# Mutating an antibody Fv against an MqsA family antitoxin

The target was a bacterial type II toxin-antitoxin system MqsA family antitoxin.

Target sequence (residues unprefixed): MKCYTCGGKMEYTITDLPFKVHQHSIIIIKNVPVFQCSNCNEYQLEDSVMKSVDILLSSIDSKVEVEILSFAA

Starting Fv (heavy H:, light L:, each numbered sequentially): VH: QITLKESGPTLVKPTQTLTLTCTFSGFSLDFFFLGLSWIRQPPGKALEWLASIRYDGKTYYNPSLKSRLTVTKDTSKNQVVLTMTNMDPVDTATYYCARRYYPRLDYWGQGTLVTVSS VL: DIQMTQSPSSLSTSVGDRVTITCRASQDVDEFVAWYQQKPGKAPKLLIYDASKLYSGVASRFSGSGSGTDFTFTISSLQPEDVATYFCQQNFRGSITFGQGTKLEIK

A model of the two together, with the target as the first chain:
């Protein structure tokens, strides 16, 4: 798999990602499967993973200031 | 629900500076891999990319328009601002903002028509 | 700058027909081509990305193929709701270029 940005090699990994969804709200999603470029460190998500992230983030109560979630396969 | 909406003036005089704001919800530009792009379309013509801004603040500009364009973001307000200087009647177009998720533009605003005339 | 040359510029065909639209890049863009559908007065809608990947929620009659410089978009069986203008788009190394569009009509 090639990096869209630099053409470098993409490597699969699992990591925790912080999402600042608005000014006073940060949501941490643990164990997100990602591809990361070994040359420029860019992240790329498969479409299904990105859709799951979009769904998770869209379901958060707007009053939540900090929440830790696990990515479900 | 992911949404984007363009706002700003609908009529601009030649030589003036256009400022457009994209307000979005359902995602943040503080997260890896996301960006926002500005695209315009003159009536009846092809789409033309203007600028993009990434989650990390890096910007990309259409080389033919680069000297006229500035894109900035305010992630605390979920807004991206496009500034285009020295407007001309040929710049009359519908202006769109769209979420960029490498390499695709997966969510688009409805667009705003900007007319440049005296 | 990478130019995308799209053909044909317009196409008129019948419901149920196979539609083929092509796009040629002036430089190698690997597989980083997307296809969009645009109806009058509406924003473009993503159909295909990475040359051949179907975007979620898009009907399976839409498909794409190609790599390098030559790309093809296909509607296997044209439906009345597919009347629109179709655009190809490259997005390699931070720049974005669109094809000029193909207006698809039903005769």
């Amino acid at each position: 798999m090639k990096c869209y940005t630099c053409g470098g090699k993409m490597e699969y990994t699992i990591t925790d990602l912080p999402f600042k969804v608005h000014q006073h709200s940060i949501i941490i999603i643990k164990n997100v499967p990602v591809f990361q470029c070994s040359n420029c460190n860019e992240y790329q998500l498969e479409d299904s993973v990105m859709k799951s992230v979009d769904i998770l983030l869209s379901s958060i109560d707007s009053k939540v200031e900090v929440e830790i979630l696990s990515f479900a396969a | 629900q992911i949404t984007l909406k363009e706002s700003g003036p609908t009529l601009v005089k030649p030589t003036q500076t256009l400022t457009l704001t994209c307000t979005f919800s359902g995602f943040s530009l503080d997260f890896f891999f996301l960006g926002l792009s500005w695209i315009r379309q003159p009536p009846g013509k092809a789409l033309e990319w203007l600028a993009s801004i990434r989650y990390d603040g890096k910007t990309y500009y259409n080389p033919s328009l680069k000297s006229r364009l500035t894109v900035t973001k305010d992630t605390s307000k979920n807004q991206v601002v496009l500034t285009m200087t020295n407007m001309d009647p040929v710049d009359t177009a519908t202006y769109y903002c769209a979420r960029r998720y490498y390499p695709r533009l997966d969510y688009w605003g409805q667009g705003t028509l900007v007319t440049v005339s005296s | 700058d990478i130019q995308m040359t799209q053909s044909p510029s317009s196409l008129s065909t019948s419901v149920g027909d196979r539609v083929t639209i092509t796009c040629r890049a002036s430089q190698d863009v690997d597989e980083f081509v997307a296809w969009y559908q645009q109806k009058p007065g509406k924003a473009p809608k993503l159909l295909i990305y990475d040359a051949s990947k179907l975007y979620s929620g898009v009907a399976s009659r839409f498909s794409g193929s190609g790599s390098g410089t030559d790309f093809t978009f296909t509607i296997s069986s044209l439906q009345p709701e597919d009347v629109a203008t179709y655009f190809c788009q490259q997005n390699f190394r931070g720049s974005i270029t669109f094809g000029q569009g193909t207006k698809l009509e039903i005769k």

Every structure and binding outcome here came from prediction, and nothing was measured.

## Mutant 1

H:Y101->E in CDR-H3 and L:Y55->Q in CDR-L2 left predicted binding essentially unchanged. H:Y101 had lain against target L45 and M50 and hydrogen-bonded to the L45 backbone, whereas glutamate only grazed M50. L:Q55 gave up marginal contacts with D47 and K51. Salt bridges gained elsewhere, to K20 and K2, may have offset the losses. The starting design remained the baseline.

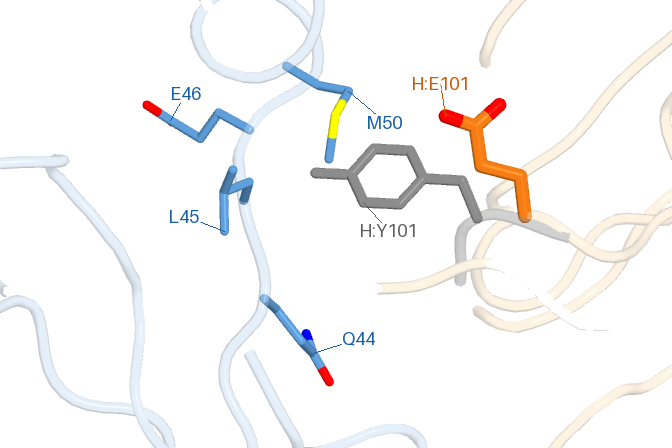
H:Y101->E, with the old side chain gray, the new one orange, and target Q44, L45, E46 and M50 blue. In every panel, a dashed line is a polar contact in that particular model; the description keeps to bonds found in a majority of the models.

## Mutant 2

With H:S28->F in CDR-H1 and H:Y102->F in CDR-H3, the modelled interface held level, and neither was kept. H:F28 stayed against target V21 but lost serine's hydrogen bond to the K20 backbone. H:F102 met Y4 as tyrosine had, suggesting that the hydroxyl contributed little in this background.

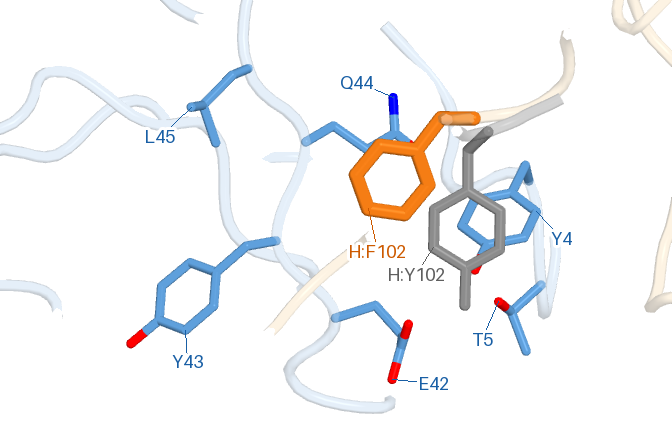
H:Y102->F beside target Y4, Q44 and L45.

## Mutant 3

Pairing H:R99->Y in CDR-H3 with L:F92->Y in CDR-L3 made no appreciable difference to predicted binding. H:Y99 lost arginine's salt bridge to target D54 and found no steady partner, while L:Y92 only brushed C3, Y4 and G7. The D54 bridge therefore looked dispensable, although new contacts to K2 and C6 could have compensated. The baseline stood.

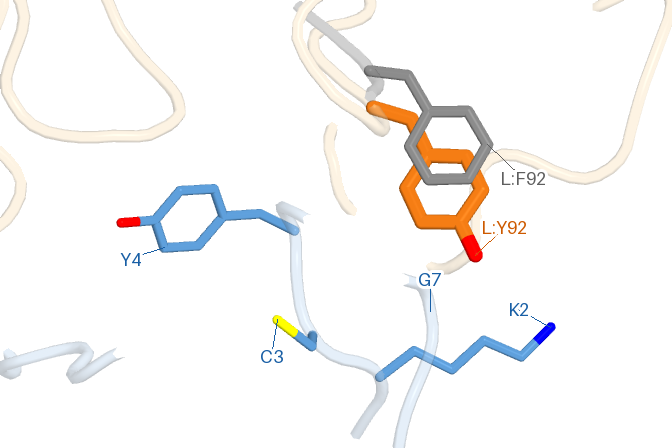
L:F92->Y with target K2, C3, Y4 and G7.

## Mutant 4

L:F32->Y in CDR-L1 improved the modelled interface and became the baseline. The ring still rested against target Y4, and the residue now hydrogen-bonded to Q44 and the K2 backbone. The added hydroxyl probably anchored an existing aromatic contact to the polar groups around it. Elsewhere, H:D30 and L:D28 gained salt bridges to K20 and K2 respectively, while the H:R99 bridge to D54 disappeared.

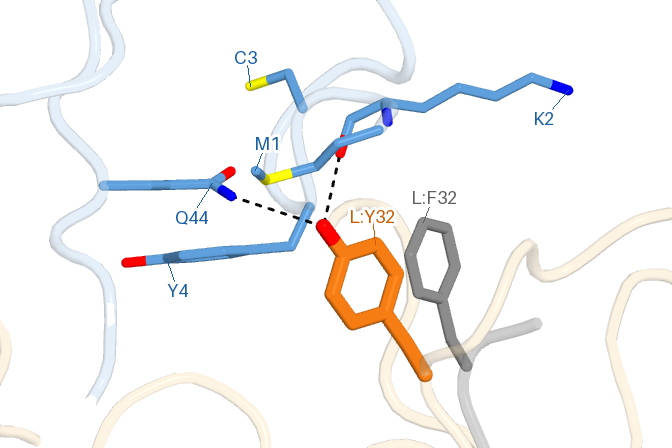
L:F32->Y among target K2, Y4 and Q44.

## Mutant 5

H:Y102->G in CDR-H3 reduced predicted binding and was dropped. In the baseline, this tyrosine had nestled against target Y4, Q44 and L45 and hydrogen-bonded to the L45 backbone. Glycine retained only a glancing contact with Y4, and L:Y32 lost its bond to Q44. Removing the side chain likely left a gap and loosened the loop.

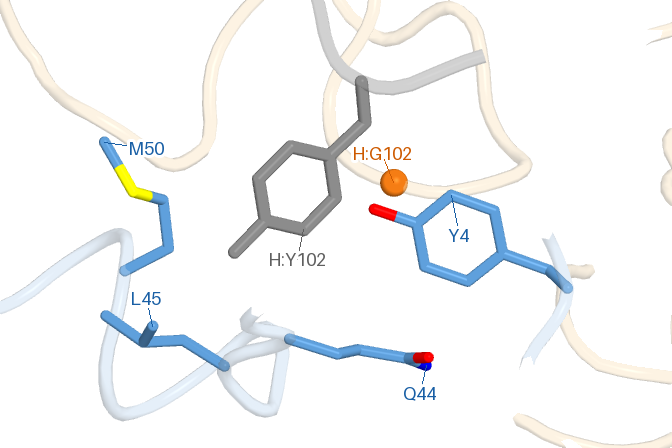
H:Y102->G near target Y4, Q44, L45 and M50.

## Mutant 6

With L:F92->W and L:R93->E together in CDR-L3, the modelled interface deteriorated, so the baseline stayed. Tryptophan kept target Y4 and G7 but exchanged K2 for C3. Glutamate preserved the main-chain hydrogen bond to Y4, yet lost arginine's packing against T5 and C6. The bulkier ring, the lost packing or the charge reversal could each have been responsible.

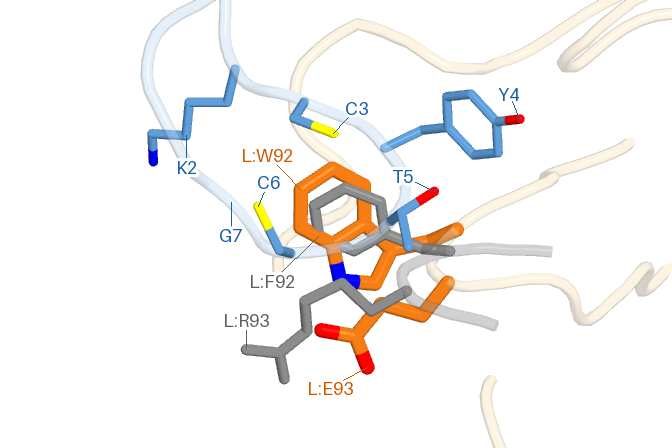
L:F92->W and L:R93->E along target K2 to G7.

## Mutant 7

The CDR-H3 mutations H:Y101->S and H:Y102->Q were neutral for predicted binding and were not retained. Serine hardly reached target M50, which tyrosine had covered. Glutamine relinquished Q44 and L45 but stayed against Y4 and hydrogen-bonded to it. Set beside the glycine result, this suggested that H:102 needed a side chain reaching Y4, though not necessarily an aromatic one.

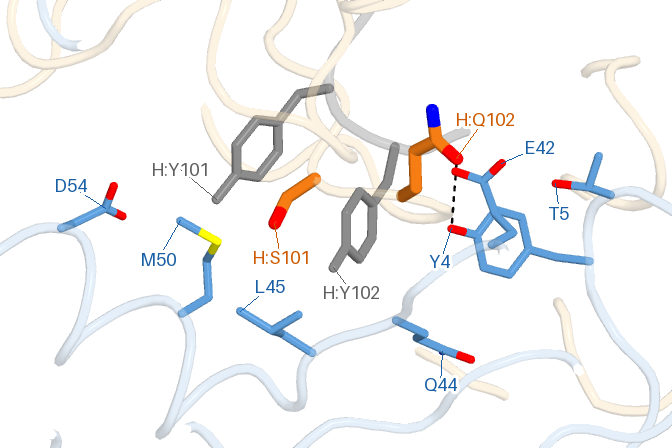
H:Y101->S and H:Y102->Q with target Y4, Q44, L45 and M50.

## Mutant 8

H:F33->I in CDR-H1 and H:Y55->Q in CDR-H2 sharply reduced predicted binding and were discarded. H:F33 had only skimmed target F19 and M50, whereas isoleucine settled against Y43 and L45. H:Q55 lost a faint contact with E42. The H:D30 salt bridge to K20 and the L:Y49 hydrogen bond to D47 also went, but mutant 7 had tolerated that. The contacts did not explain so large a drop.

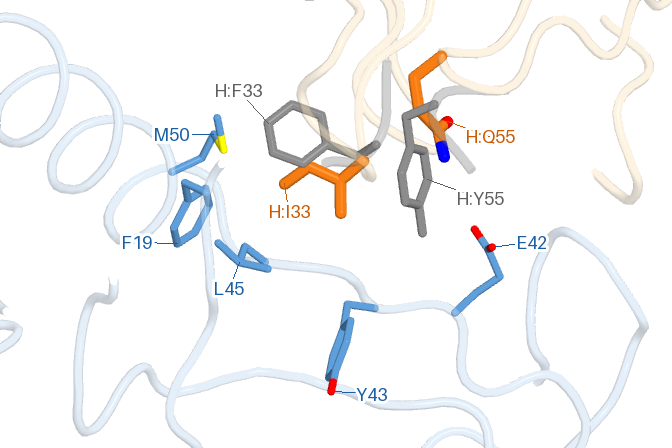
H:F33->I and H:Y55->Q near target F19, E42, Y43, L45 and M50.

## Mutant 9

Combining L:D30->E in CDR-L1 with L:R93->F in CDR-L3 was expected to reduce affinity greatly, and neither was kept. The longer acid largely lost touch with target K2, and nearby the L:D28 salt bridge to K2 and the L:Y32 bond to Q44 vanished. Phenylalanine reproduced arginine's contacts with Y4, T5 and C6. That pointed tentatively to a disturbed CDR-L1, although a cost from the new ring could not be excluded.

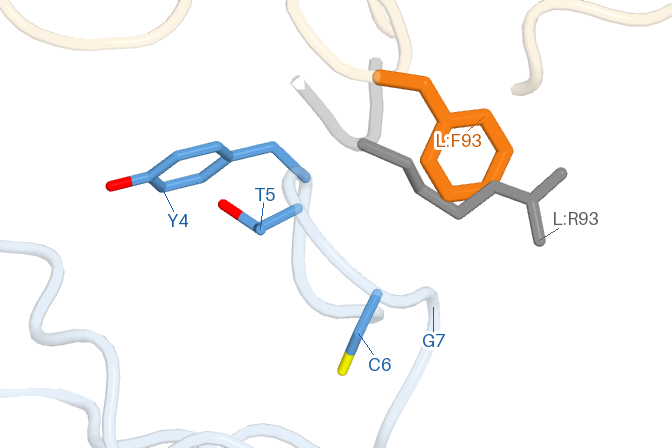
L:R93->F beside target Y4, T5, C6 and G7.

## Mutant 10

After H:F33->P in CDR-H1 and L:R93->K in CDR-L3, predicted binding was about the same, leaving the baseline in place. Proline sat against target M50, which phenylalanine had only grazed, and neighbouring H:F32 gained L45. Lysine preserved arginine's charge, its backbone bond to Y4 and its contacts with T5 and C6. The ring at H:33 appeared unnecessary.

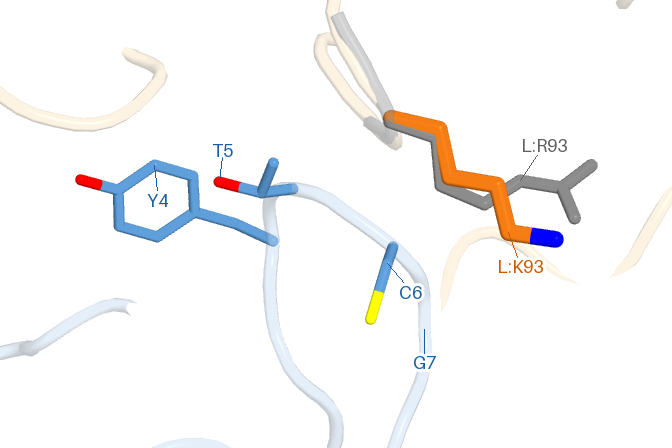
L:R93->K with target Y4 to G7.

## Mutant 11

H:R104->G in CDR-H3 and L:F92->W in CDR-L3 worsened the modelled interface and were set aside. Glycine removed a slight contact with target D47, along with a positive charge near that acid. Tryptophan touched K2, Y4 and G7 as phenylalanine had, but salt bridges to K2 and K20 were lost elsewhere. Both mutants carrying L:W92 had now fared worse, which cast suspicion on the larger ring without isolating it.

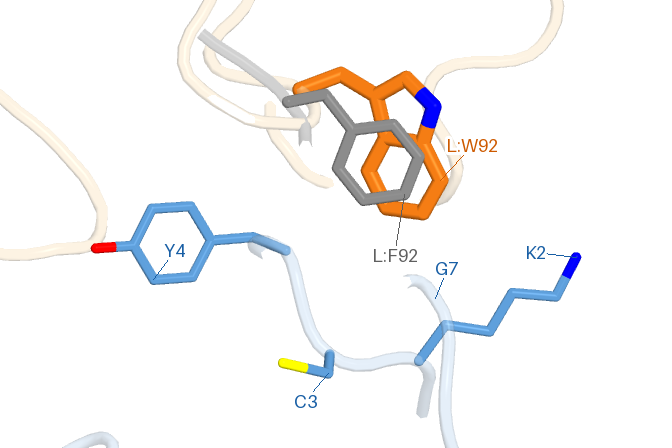
L:F92->W near target K2, C3, Y4 and G7.

## Mutant 12

Together, H:Y102->K in CDR-H3 and L:R93->K in CDR-L3 were expected to enhance affinity, and both entered the baseline. H:K102 gave up target Q44 but kept the Y4 contact and the hydrogen bond to the L45 backbone, and it added a salt bridge to D47. Lysine plausibly suited this spot because its aliphatic stem could lie along a ring while its amine reached the acid. L:K93 changed no contacts and had appeared in neutral mutant 10, making H:K102 the likelier contributor, though it was not tested alone.

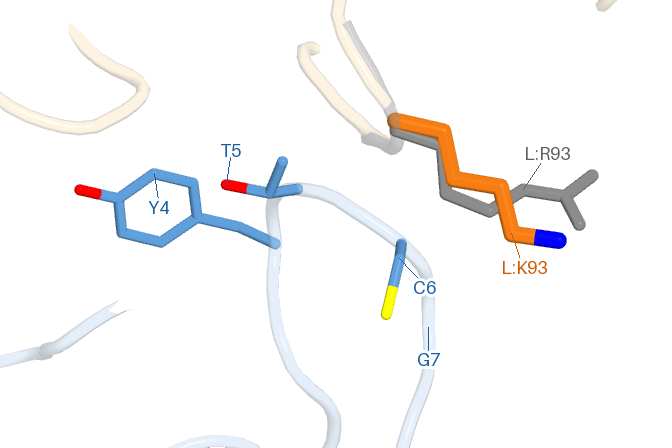
L:R93->K alongside target Y4, T5, C6 and G7.

## Mutant 13

L:K93->L in CDR-L3 left predicted binding unchanged and was not adopted. Leucine maintained the main-chain bond to target Y4 and the contact with C6, losing only T5. A positive charge thus seemed optional here, as one might expect where the hydrogen bond came from the backbone.

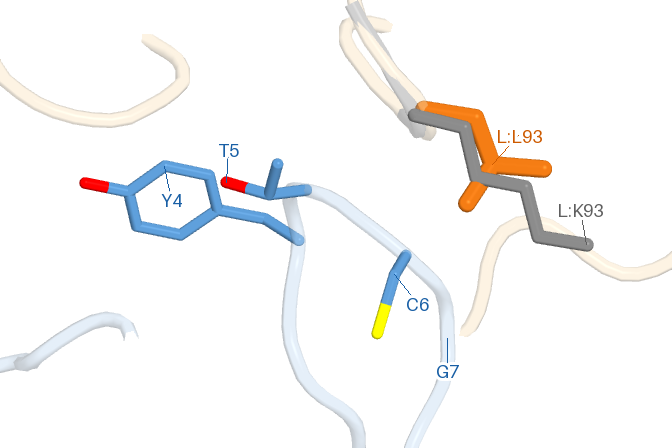
L:K93->L beside target Y4, T5 and C6.

## Mutant 14

Reversing a CDR-L1 charge with L:E31->R neither improved nor harmed the modelled interface. Glutamate had made no stable target contact, while arginine reached M1. Chain termini are often mobile, so touching this one probably offered little. The baseline kept its glutamate.

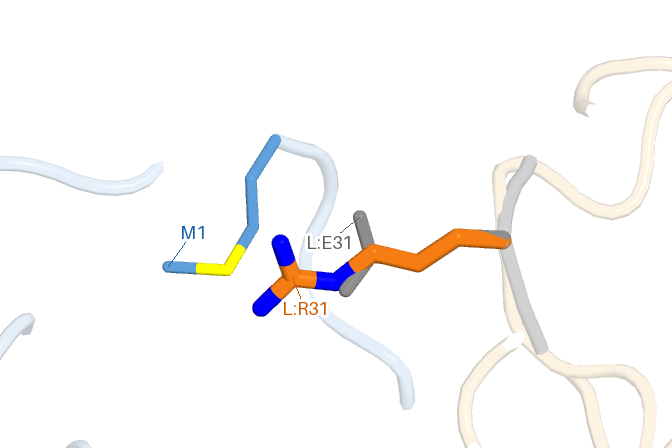
L:E31->R next to target M1.

## Mutant 15

With H:K102->E in CDR-H3 and L:K93->T in CDR-L3, predicted binding fell steeply, and both were rejected. Glutamate still lay against target Y4 but lost the L45 backbone bond and the D47 salt bridge. A carboxylate cannot donate that hydrogen bond and would tend to repel D47, a plausible cause of the decline. Threonine kept the backbone bond to Y4 but lost T5 and C6, so it may have contributed too.

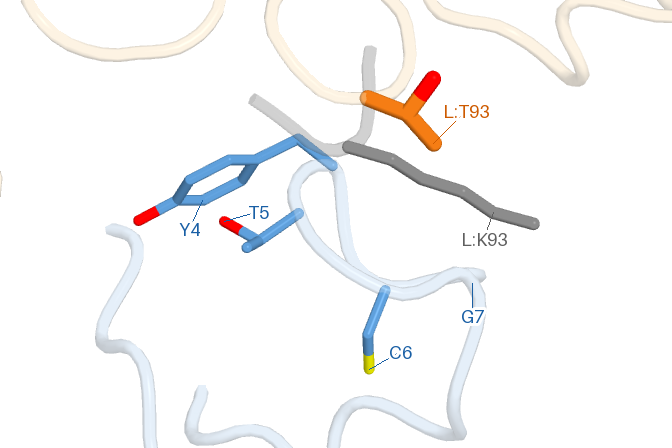
L:K93->T with target Y4, T5, C6 and G7.

## Mutant 16

H:F33->G in CDR-H1 and H:P103->T in CDR-H3 improved predicted binding, and the pair was carried forward. In this baseline H:F33 had rested on target Y43 and L45. Glycine made no lasting contact, but H:F32 picked up L45, while threonine met Y4 as proline had. Contacts from L:Y49 and L:K53 to D47 were lost, so the gain was not obvious from contacts alone. Both mutations allow more backbone freedom and may have let the loops settle better.

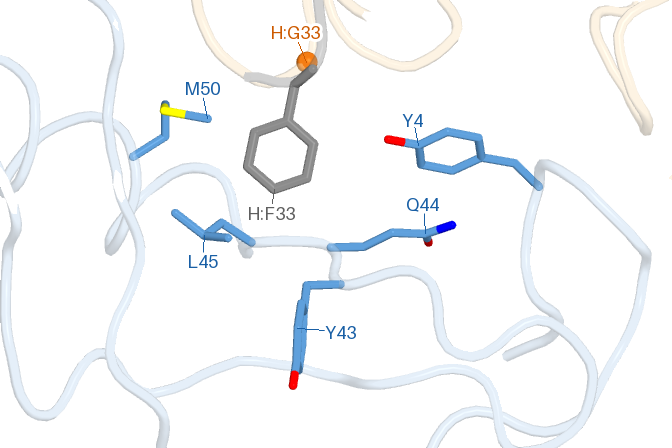
H:F33->G near target Y43, Q44, L45 and M50.

## Mutant 17

On introducing H:F32->Q in CDR-H1 and L:D30->E in CDR-L1, the modelled interface deteriorated badly, and the baseline stood. H:F32 had filled a hydrophobic patch formed by target F19, Y43 and L45. Glutamine left F19 and L45 and lay against E42 and Y43, hydrogen-bonding to the Y43 backbone, and the whole pose shifted. L:E30 gained a salt bridge to K2. Loss of a hydrophobic anchor was a natural explanation, but L:E30 had also featured in the large decline of mutant 9.

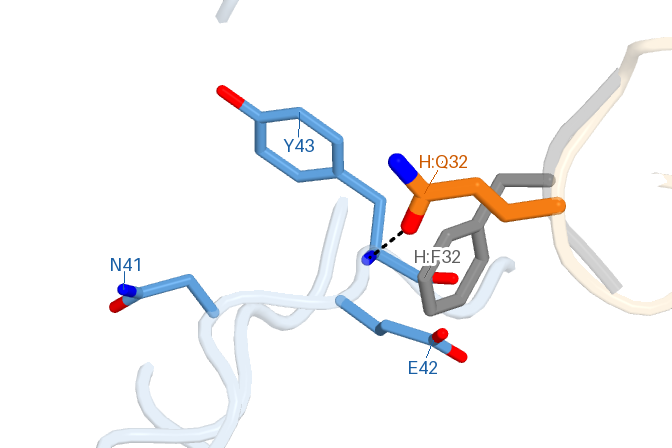
H:F32->Q with target N41, E42 and Y43, the old binder superimposed on the new pose.

## Mutant 18

H:F31->R in CDR-H1 had little effect on predicted binding and was not kept. Phenylalanine had spanned target F19, V21, M50 and L57, whereas arginine retained only L57. The contacts did not explain why so much hydrophobic packing could be given up without penalty.

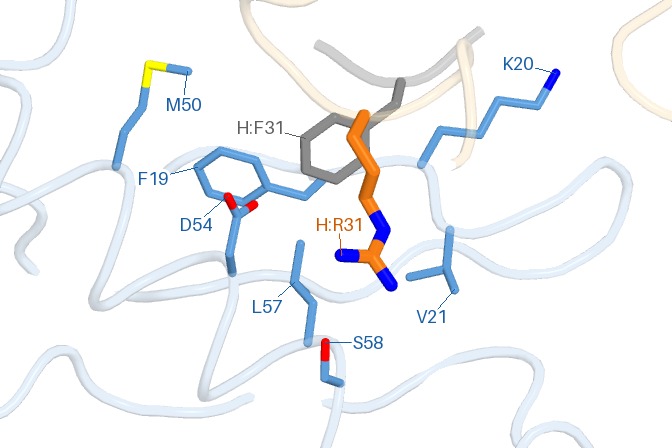
H:F31->R among target F19, V21, M50 and L57.

## The resulting design

Mutant 16 was the best overall, with predicted binding greatly improved over the start. It carried H:F33->G, H:Y102->K, H:P103->T, L:F32->Y and L:R93->K.

Final Fv: VH: QITLKESGPTLVKPTQTLTLTCTFSGFSLDFFGLGLSWIRQPPGKALEWLASIRYDGKTYYNPSLKSRLTVTKDTSKNQVVLTMTNMDPVDTATYYCARRYKTRLDYWGQGTLVTVSS VL: DIQMTQSPSSLSTSVGDRVTITCRASQDVDEYVAWYQQKPGKAPKLLIYDASKLYSGVASRFSGSGSGTDFTFTISSLQPEDVATYFCQQNFKGSITFGQGTKLEIK

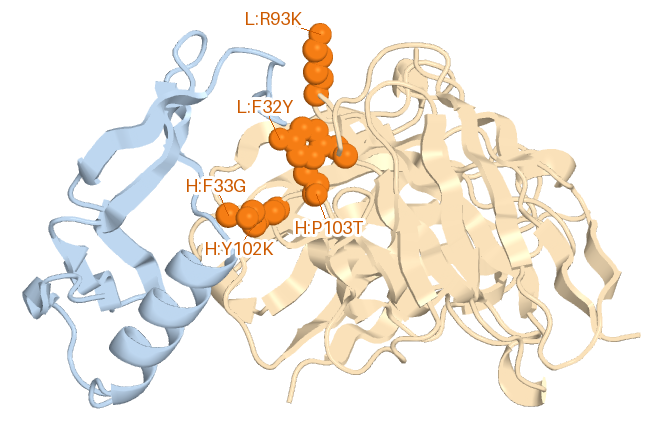
The final complex, with the target pale blue, the binder pale orange and side chains differing from the start as orange spheres.

## What this target wants from a binder

The predictions favored a binder that surrounded target Y4 and hydrogen-bonded to the backbone of its loop. Tyrosine at L:32 did both and was the only gain traced to a single mutation. L:F92 and H:T103 added packing, and L:D28 and L:D30 engaged K2. L:93 bonded through its main chain and accepted arginine, lysine or leucine.

Between Y4 and D47, the models favored a long, positive side chain at H:102, with H:R104 also pairing with the acid. On the F19, Y43 and L45 patch, they favored phenylalanine at H:32, with glycine beside it at H:33 when accompanied by H:T103. H:D30 and H:R54 supplied complementary charges to K20 and E42. H:31 and H:101 tolerated polar replacements despite their hydrophobic contacts.

The predictions argued most directly against glycine at H:102. Glutamate there, glutamine at H:32, glutamate at L:30, tryptophan at L:92 and the H:I33/H:Q55 combination also looked best avoided, though that evidence came only from paired mutations.